A protein surface that mixes positive charges with greasy patches poses a double problem: a binder must satisfy the charged groups while covering the nonpolar ones. The site considered here, on an SRPBCC family protein from Actinomycetes, has this character, and the binder is a nanobody. Structures and outcomes alike come from computer prediction, not measurement, and may not reflect real binding.

Target sequence: MTFEPATQRIDRVSIVDAPIDAVWATVTSPEGINAELRPYLKMTVPGPFRGRTIADIEPGTRLGRSYFLLFGAVPIDFDDITVAEIDPGRRFREQSTMMSMSRWVHERTLRPLGEDRTEVVDAVSFVPRLPMGLIPGWGAVLRACLSFLFGHRHRRLQAHLAGSGPGADR

Starting nanobody: QVQLQESGGGLVQPGGSLRLSCAASGSTLLFYDLGWYRQAPGKQRELVAAIFFDGDTDYADSVKGRFTISRDNAKNTVYLQMNSLKPEDTAVYYCTADDIYDDISYWGQGTQVTVSS

Folding the sequences together gives this model.
Amino acid sequence: MTFEPATQRIDRVSIVDAPIDAVWATVTSPEGINAELRPYLKMTVPGPFRGRTIADIEPGTRLGRSYFLLFGAVPIDFDDITVAEIDPGRRFREQSTMMSMSRWVHERTLRPLGEDRTEVVDAVSFVPRLPMGLIPGWGAVLRACLSFLFGHRHRRLQAHLAGSGPGADR
Amino acid sequence: QVQLQESGGGLVQPGGSLRLSCAASGSTLLFYDLGWYRQAPGKQRELVAAIFFDGDTDYADSVKGRFTISRDNAKNTVYLQMNSLKPEDTAVYYCTADDIYDDISYWGQGTQVTVSS
Repeated sequence: MTFEPATQRIDRVSIVDAPIDAVWATVTSPEGINAELRPYLKMTVPGPFRGRTIADIEPGTRLGRSYFLLFGAVPIDFDDITVAEIDPGRRFREQSTMMSMSRWVHERTLRPLGEDRTEVVDAVSFVPRLPMGLIPGWGAVLRACLSFLFGHRHRRLQAHLAGSGPGADR
Repeated sequence: QVQLQESGGGLVQPGGSLRLSCAASGSTLLFYDLGWYRQAPGKQRELVAAIFFDGDTDYADSVKGRFTISRDNAKNTVYLQMNSLKPEDTAVYYCTADDIYDDISYWGQGTQVTVSS
């Protein structure tokens, strides 16, 4: 009989003072993603997509392996990324495996709040990889770490787009 | 700055085997993900096989079970063992080195593999 750790879930909702198109462009770019993660993590572009345009990603596309670098220096995890669903300008859903997770699903959804504000919703579900996933309380630890990370990501995203005012026309 | 040079390509009959080599200079390959791509005439370049810096591997479905990627960090070299070759494998094969710390990739000049009956 095979035992599988329980699926864990977190979410985060916040409002960004920027138009939805600006938010979408940011959250789908390597630069924007890393602006959210800094200073704790840097996420690399998967090798197969380096130097390529990703403007028209089809559902089911495997992007390849991305690394998470603690403080930009120490590889502590990786993400074998597949874009399972995409609604351009509105939503994407990643379905992946990671070194730490046997299953990882991340959905980010954008909703316009008038012309100048955007609601950003992150919904994450994951299964911790064995054997650590069988340790009682490990799921709660991972939820706490990821809740902190996504809270940080949302605060950074808010600051990044609000703080770009004088340079917005660059 | 990494410079990559492929070798081992050539003409082979269907069902035959070839071993491609890719030697690197200018830096150690230790913290690089290494790969082999191929491009047939009139087609887009496609990933064939990858070997990650931790030794894990990934293969395109069309080559699984026939091709094996390996690396020798002491010799600064990556290999592609190609068995049971088919005419569809005819292409220019390029090796790559992807830095795990940034988004820079290095490419070799390519080696021709031709599988013809």

Residues are numbered sequentially along each chain, not by an antibody scheme. The target presents K42, R62, R65, Y67, L69, A73 and P75 on strands, with T44, V45 and R50 in loops. Each step mutates the working design, the best so far, and is compared with it.

The first step changes D to R at position 102 in CDR3, where the aspartate makes a backbone hydrogen bond with the target's R50. The predicted consequence for complex formation is a loss. The arginine finds no lasting partner, and the binder's D99 and I104 also lose their bonds to R50, although D103 and S105 now reach it. Added positive charge probably suits this basic region poorly.

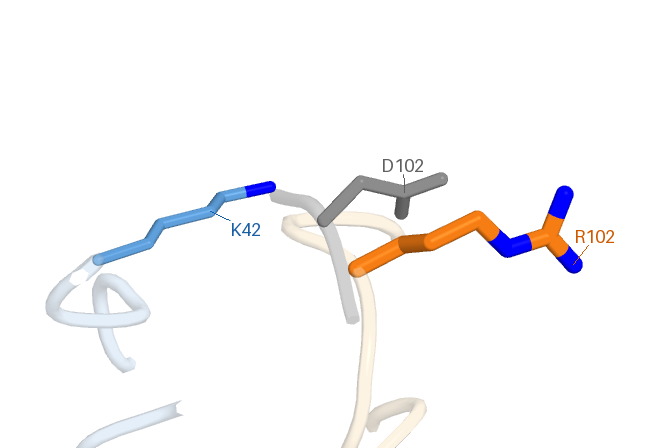
D to R at position 102 near target K42, with the old side chain gray, the new one orange and the target's residues blue. Each close-up shows one of several predicted models, with close polar atoms joined by dashes; the discussion ignores those that don't recur across predictions.

The next step combines F to Y at position 53 in CDR2 with D to W at position 102. The old residues touch the target's Y67 and R50, respectively. Judged against the working design, the pair confers greatly diminished predicted binding. No reliable binding geometry emerges, and the effects of the added hydroxyl and the bulky indole cannot be separated.

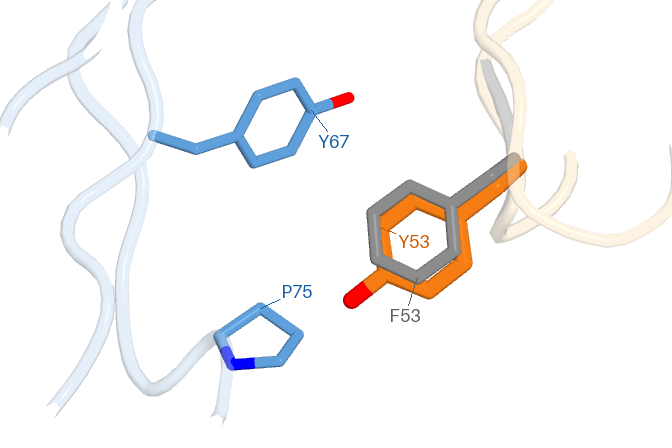
F to Y at position 53, overlaid on the earlier design's pose, with target Y67 and P75.

In CDR3, I to V at position 100 shortens a side chain resting on the target's Y67, and it comes with D to R at position 102, again at the R50 contact. Prediction places this variant far below the working design, with its placement on the target uncertain. The arginine alone cost less, so trimming the isoleucine probably adds to the damage.

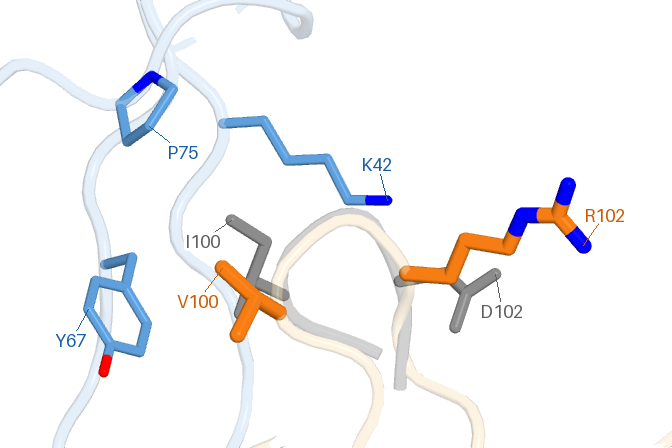
I to V at position 100 and D to R at position 102, with target K42, Y67 and P75.

D to E at position 33 lengthens a CDR1 residue that both lies against the target's Y67 and hydrogen bonds to it. This mutation sharply weakens predicted binding, leaving no dependable model of the complex. Since the charge is unchanged, the reach of the carboxylate seems to matter.

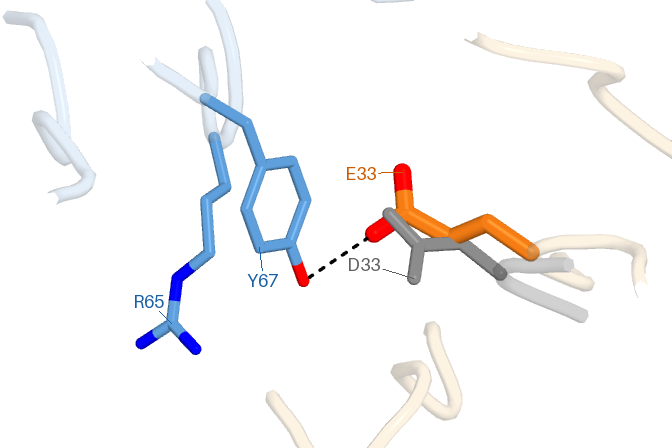
D to E at position 33, with target R65 and Y67.

F to L at position 52 and F to G at position 53 remove the CDR2 rings that lie against the target's R65 and Y67, respectively. The expected result is a large loss, and the nanobody cannot be placed with confidence. Lost aromatic surface is a plausible cause, though glycine may also loosen the loop.

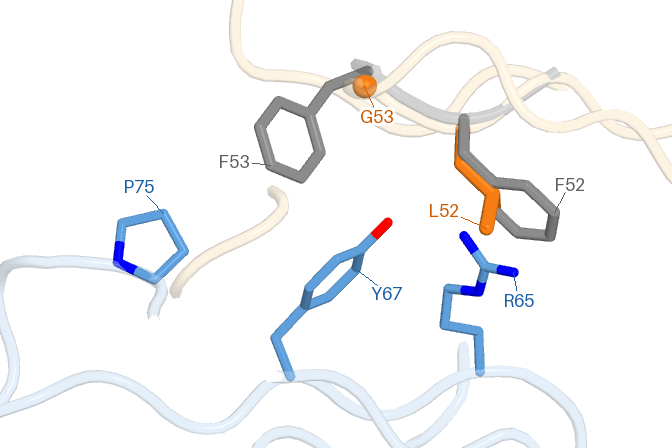
F to L at position 52 and F to G at position 53, overlaid on the earlier pose, with target R65, Y67 and P75.

D to Q at position 98 alters a CDR3 residue that only grazes the target's G47 and R50. Relative to the working design, it confers much poorer modelled binding, with no trustworthy arrangement of the two proteins. Such light contacts do not explain this; the aspartate may shape the loop or offset nearby positive charge.

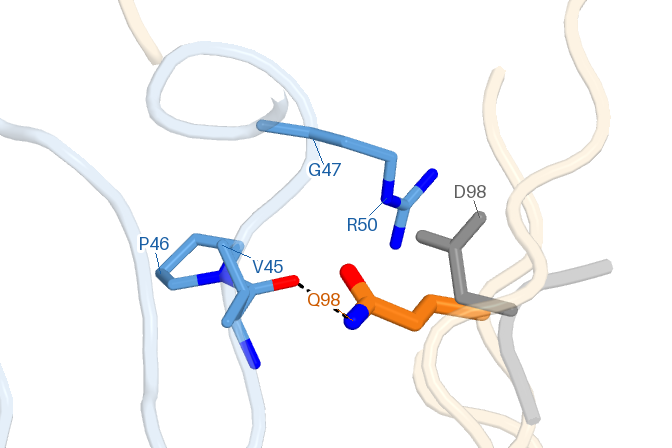
D to Q at position 98, with target V45, P46, G47 and R50.

Y to L at position 101 replaces a CDR3 tyrosine that touches the target's L69, A73 and P75 and makes a backbone hydrogen bond with K42. The computed result places it above the working design, so the mutation is carried forward. Leucine keeps only the P75 contact, and the binder's K64 moves near the like-charged target R62. The contacts do not explain the gain, though a smaller nonpolar side chain may let the loop settle more easily.

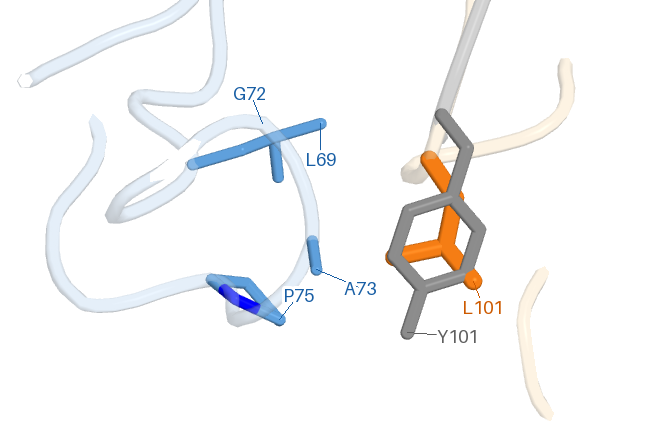
Y to L at position 101, with target L69, G72, A73 and P75.

D to A at position 33 is then paired with D to G at position 103. The first aspartate bonds to the target's Y67; the second, in CDR3, rests on T44 and V45 and hydrogen bonds to the V45 backbone. Together the mutations greatly weaken predicted binding, and no convincing complex forms in the model. Both remove a hydrogen-bonding carboxylate, so either could be responsible.

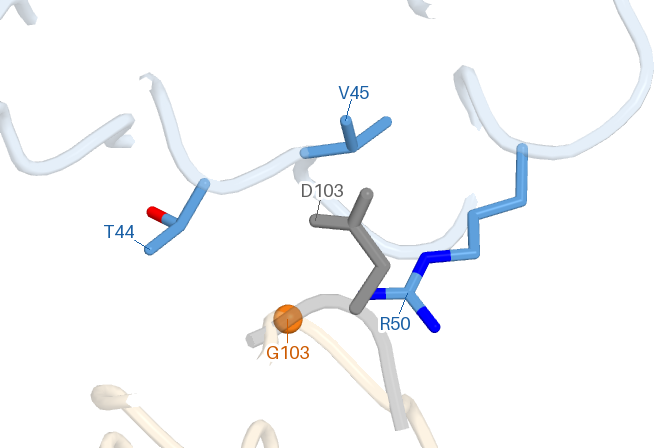
D to G at position 103, with target T44, V45 and R50.

D to S at position 99 and I to L at position 104 change CDR3 residues that each make a backbone hydrogen bond with the target's R50. The predicted consequence is a gain, and both join the working design. The bonds persist, and the binder's K64 no longer crowds the target's R62. Backbone bonds can survive a change of side chain, and the loop may now fit better, but neither mutation can be credited alone.

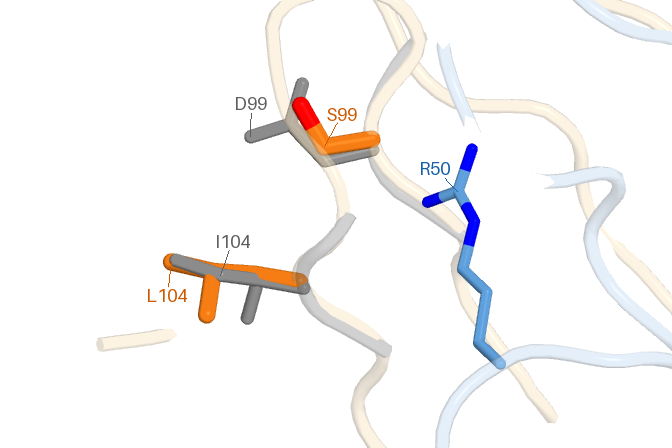
D to S at position 99 and I to L at position 104, with target R50.

D to M at position 33 again replaces the hydrogen-bonding partner of the target's Y67. Compared with the working design, it confers far weaker expected binding, and the docking becomes uncertain. Methionine is longer and nonpolar; together with the glutamate result, this suggests a need for a short polar side chain.

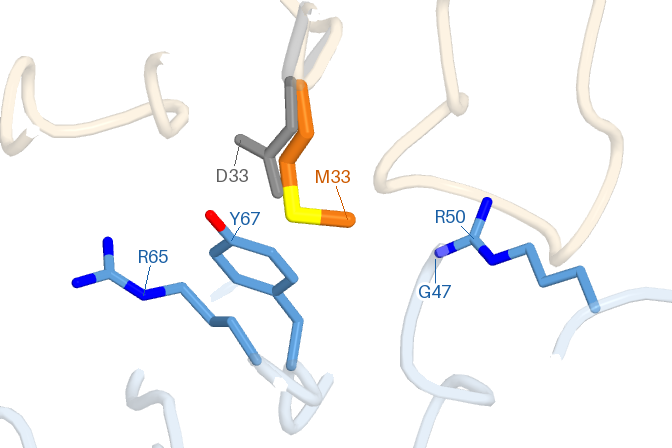
D to M at position 33, overlaid on the earlier pose, with target G47, R50, R65 and Y67.

S to Y at position 105 enlarges a CDR3 residue that just brushes the target's R50. Modelling places it far below the working design. The ring reaches the target's G47 and P48, and the binder's D98 bonds to the G47 backbone. However, S99 loses its bond to target R50, and D103 no longer lies against target V45. The added bulk probably displaces the loop.

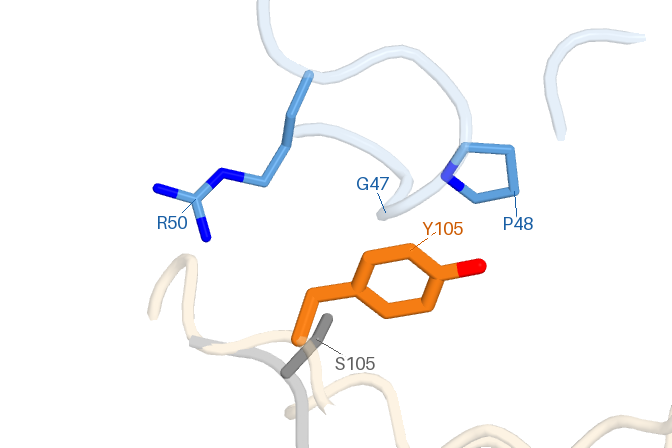
S to Y at position 105, with target G47, P48 and R50.

F to I at position 52 and S to T at position 99 affect contacts with the target's R65 and R50, respectively. The pair strongly weakens predicted binding and yields no well-defined complex. Both new residues branch close to the backbone, which may strain the loops, and isoleucine offers arginine no flat ring.

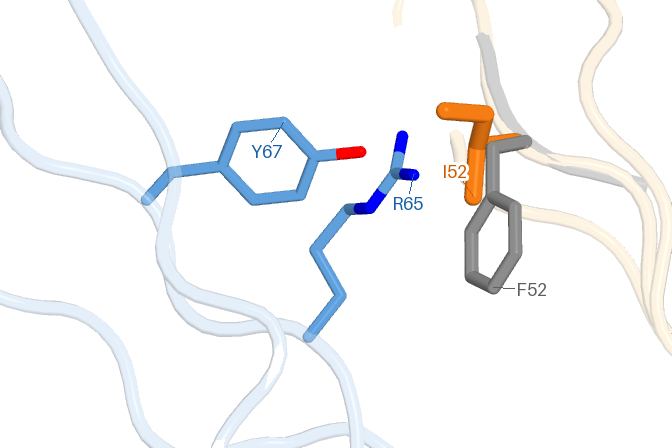
F to I at position 52, overlaid on the earlier pose, with target R65 and Y67.

S to Y at position 99 and S to I at position 105 enlarge serines beside the target's R50, the first bonded to it through the backbone and the second scarcely in contact. The computed effect is a large loss. Isoleucine meets R50, but tyrosine holds no stable contact, and the binder's L104 loses its R50 bond. The binder's D98 forms a salt bridge with R50, D102 takes over D103's bridge to target K42, and K64 again nears target R62. Crowding appears to rearrange the loop, and the new bridges do not compensate.

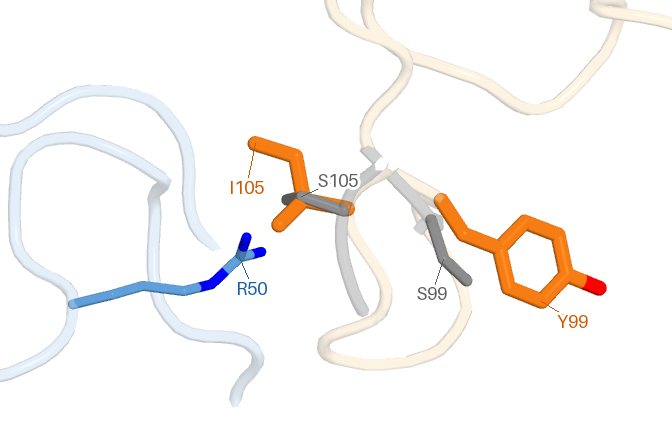
S to Y at position 99 and S to I at position 105, with target R50.

I to S at position 100 accompanies D to K at position 103. The isoleucine covers the target's Y67, while the aspartate pairs with K42 and holds T44 and V45. Against the working design, these mutations confer greatly reduced predicted binding, with no credible docking. Lost nonpolar contact and repulsion between lysines could both contribute.

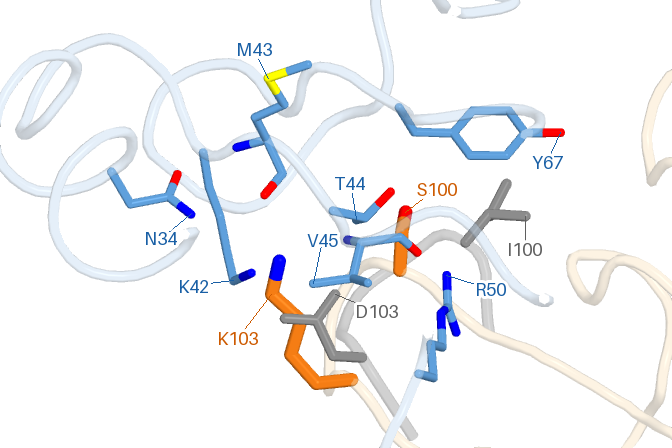
I to S at position 100 and D to K at position 103, overlaid on the earlier pose, with target N34, K42, M43, T44, V45, R50 and Y67.

D to W at position 54 replaces a CDR2 residue that forms a salt bridge with the target's R65. Prediction puts it about level with the working design, which is retained. Tryptophan spreads over the target's Y67, P75, D77, F78 and M99. The binder's F53 reaches P75, while L101 exchanges that contact for a backbone bond with target K42, and D103 loses its K42 bridge. The new packing seems roughly to balance the lost charge pairs.

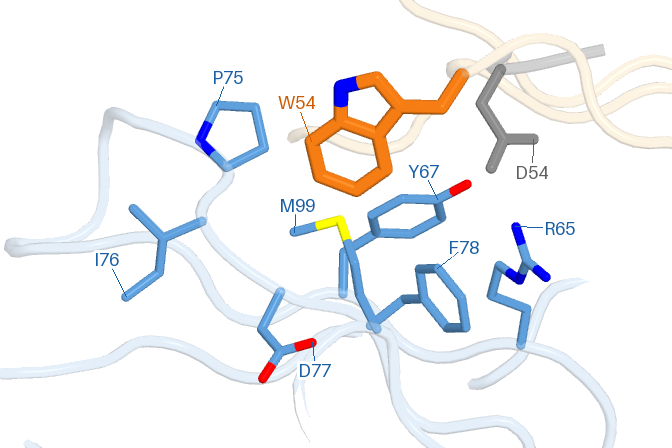
D to W at position 54, with target R65, Y67, P75, I76, D77, F78 and M99.

The best design overall carries D to S at position 99, Y to L at position 101 and I to L at position 104. It is predicted to bind far better than the starting nanobody, with a confidently modelled interface.

Final sequence: QVQLQESGGGLVQPGGSLRLSCAASGSTLLFYDLGWYRQAPGKQRELVAAIFFDGDTDYADSVKGRFTISRDNAKNTVYLQMNSLKPEDTAVYYCTADSILDDLSYWGQGTQVTVSS

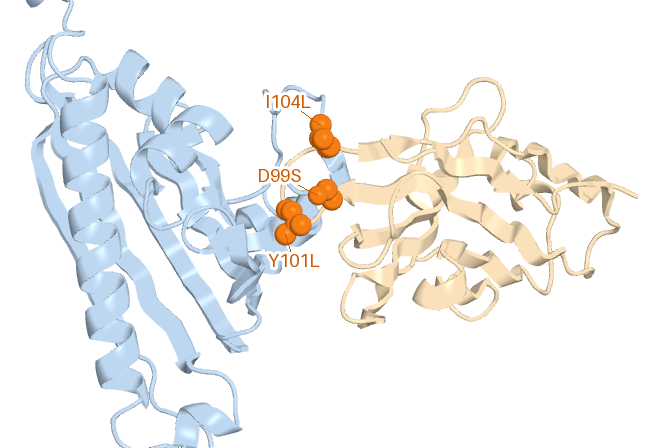
The final complex, with the target pale blue, the binder pale orange and the side chains that differ from the start as orange spheres.

The predictions favor a binder that surrounds the target's Y67 with a short aspartate at position 33 and nonpolar side chains at 53 and 100. They favor keeping F52 against the target's R65 and acids at 56 and 58 facing R65 and R62, although these acids are untested. Position 54 accepts either aspartate or tryptophan.

In CDR3, the models prefer leucine at 101 against the target's P75 and aspartate at 98, and they support keeping D103 beside the target's K42, T44 and V45. The binder's S99, D102 and L104 hold the target's R50 through backbone hydrogen bonds. The changes to avoid, on these predictions, are added positive charge in this loop, longer side chains at 33, and bulk at 105 or at 99 and 105 together, even when they create new contacts.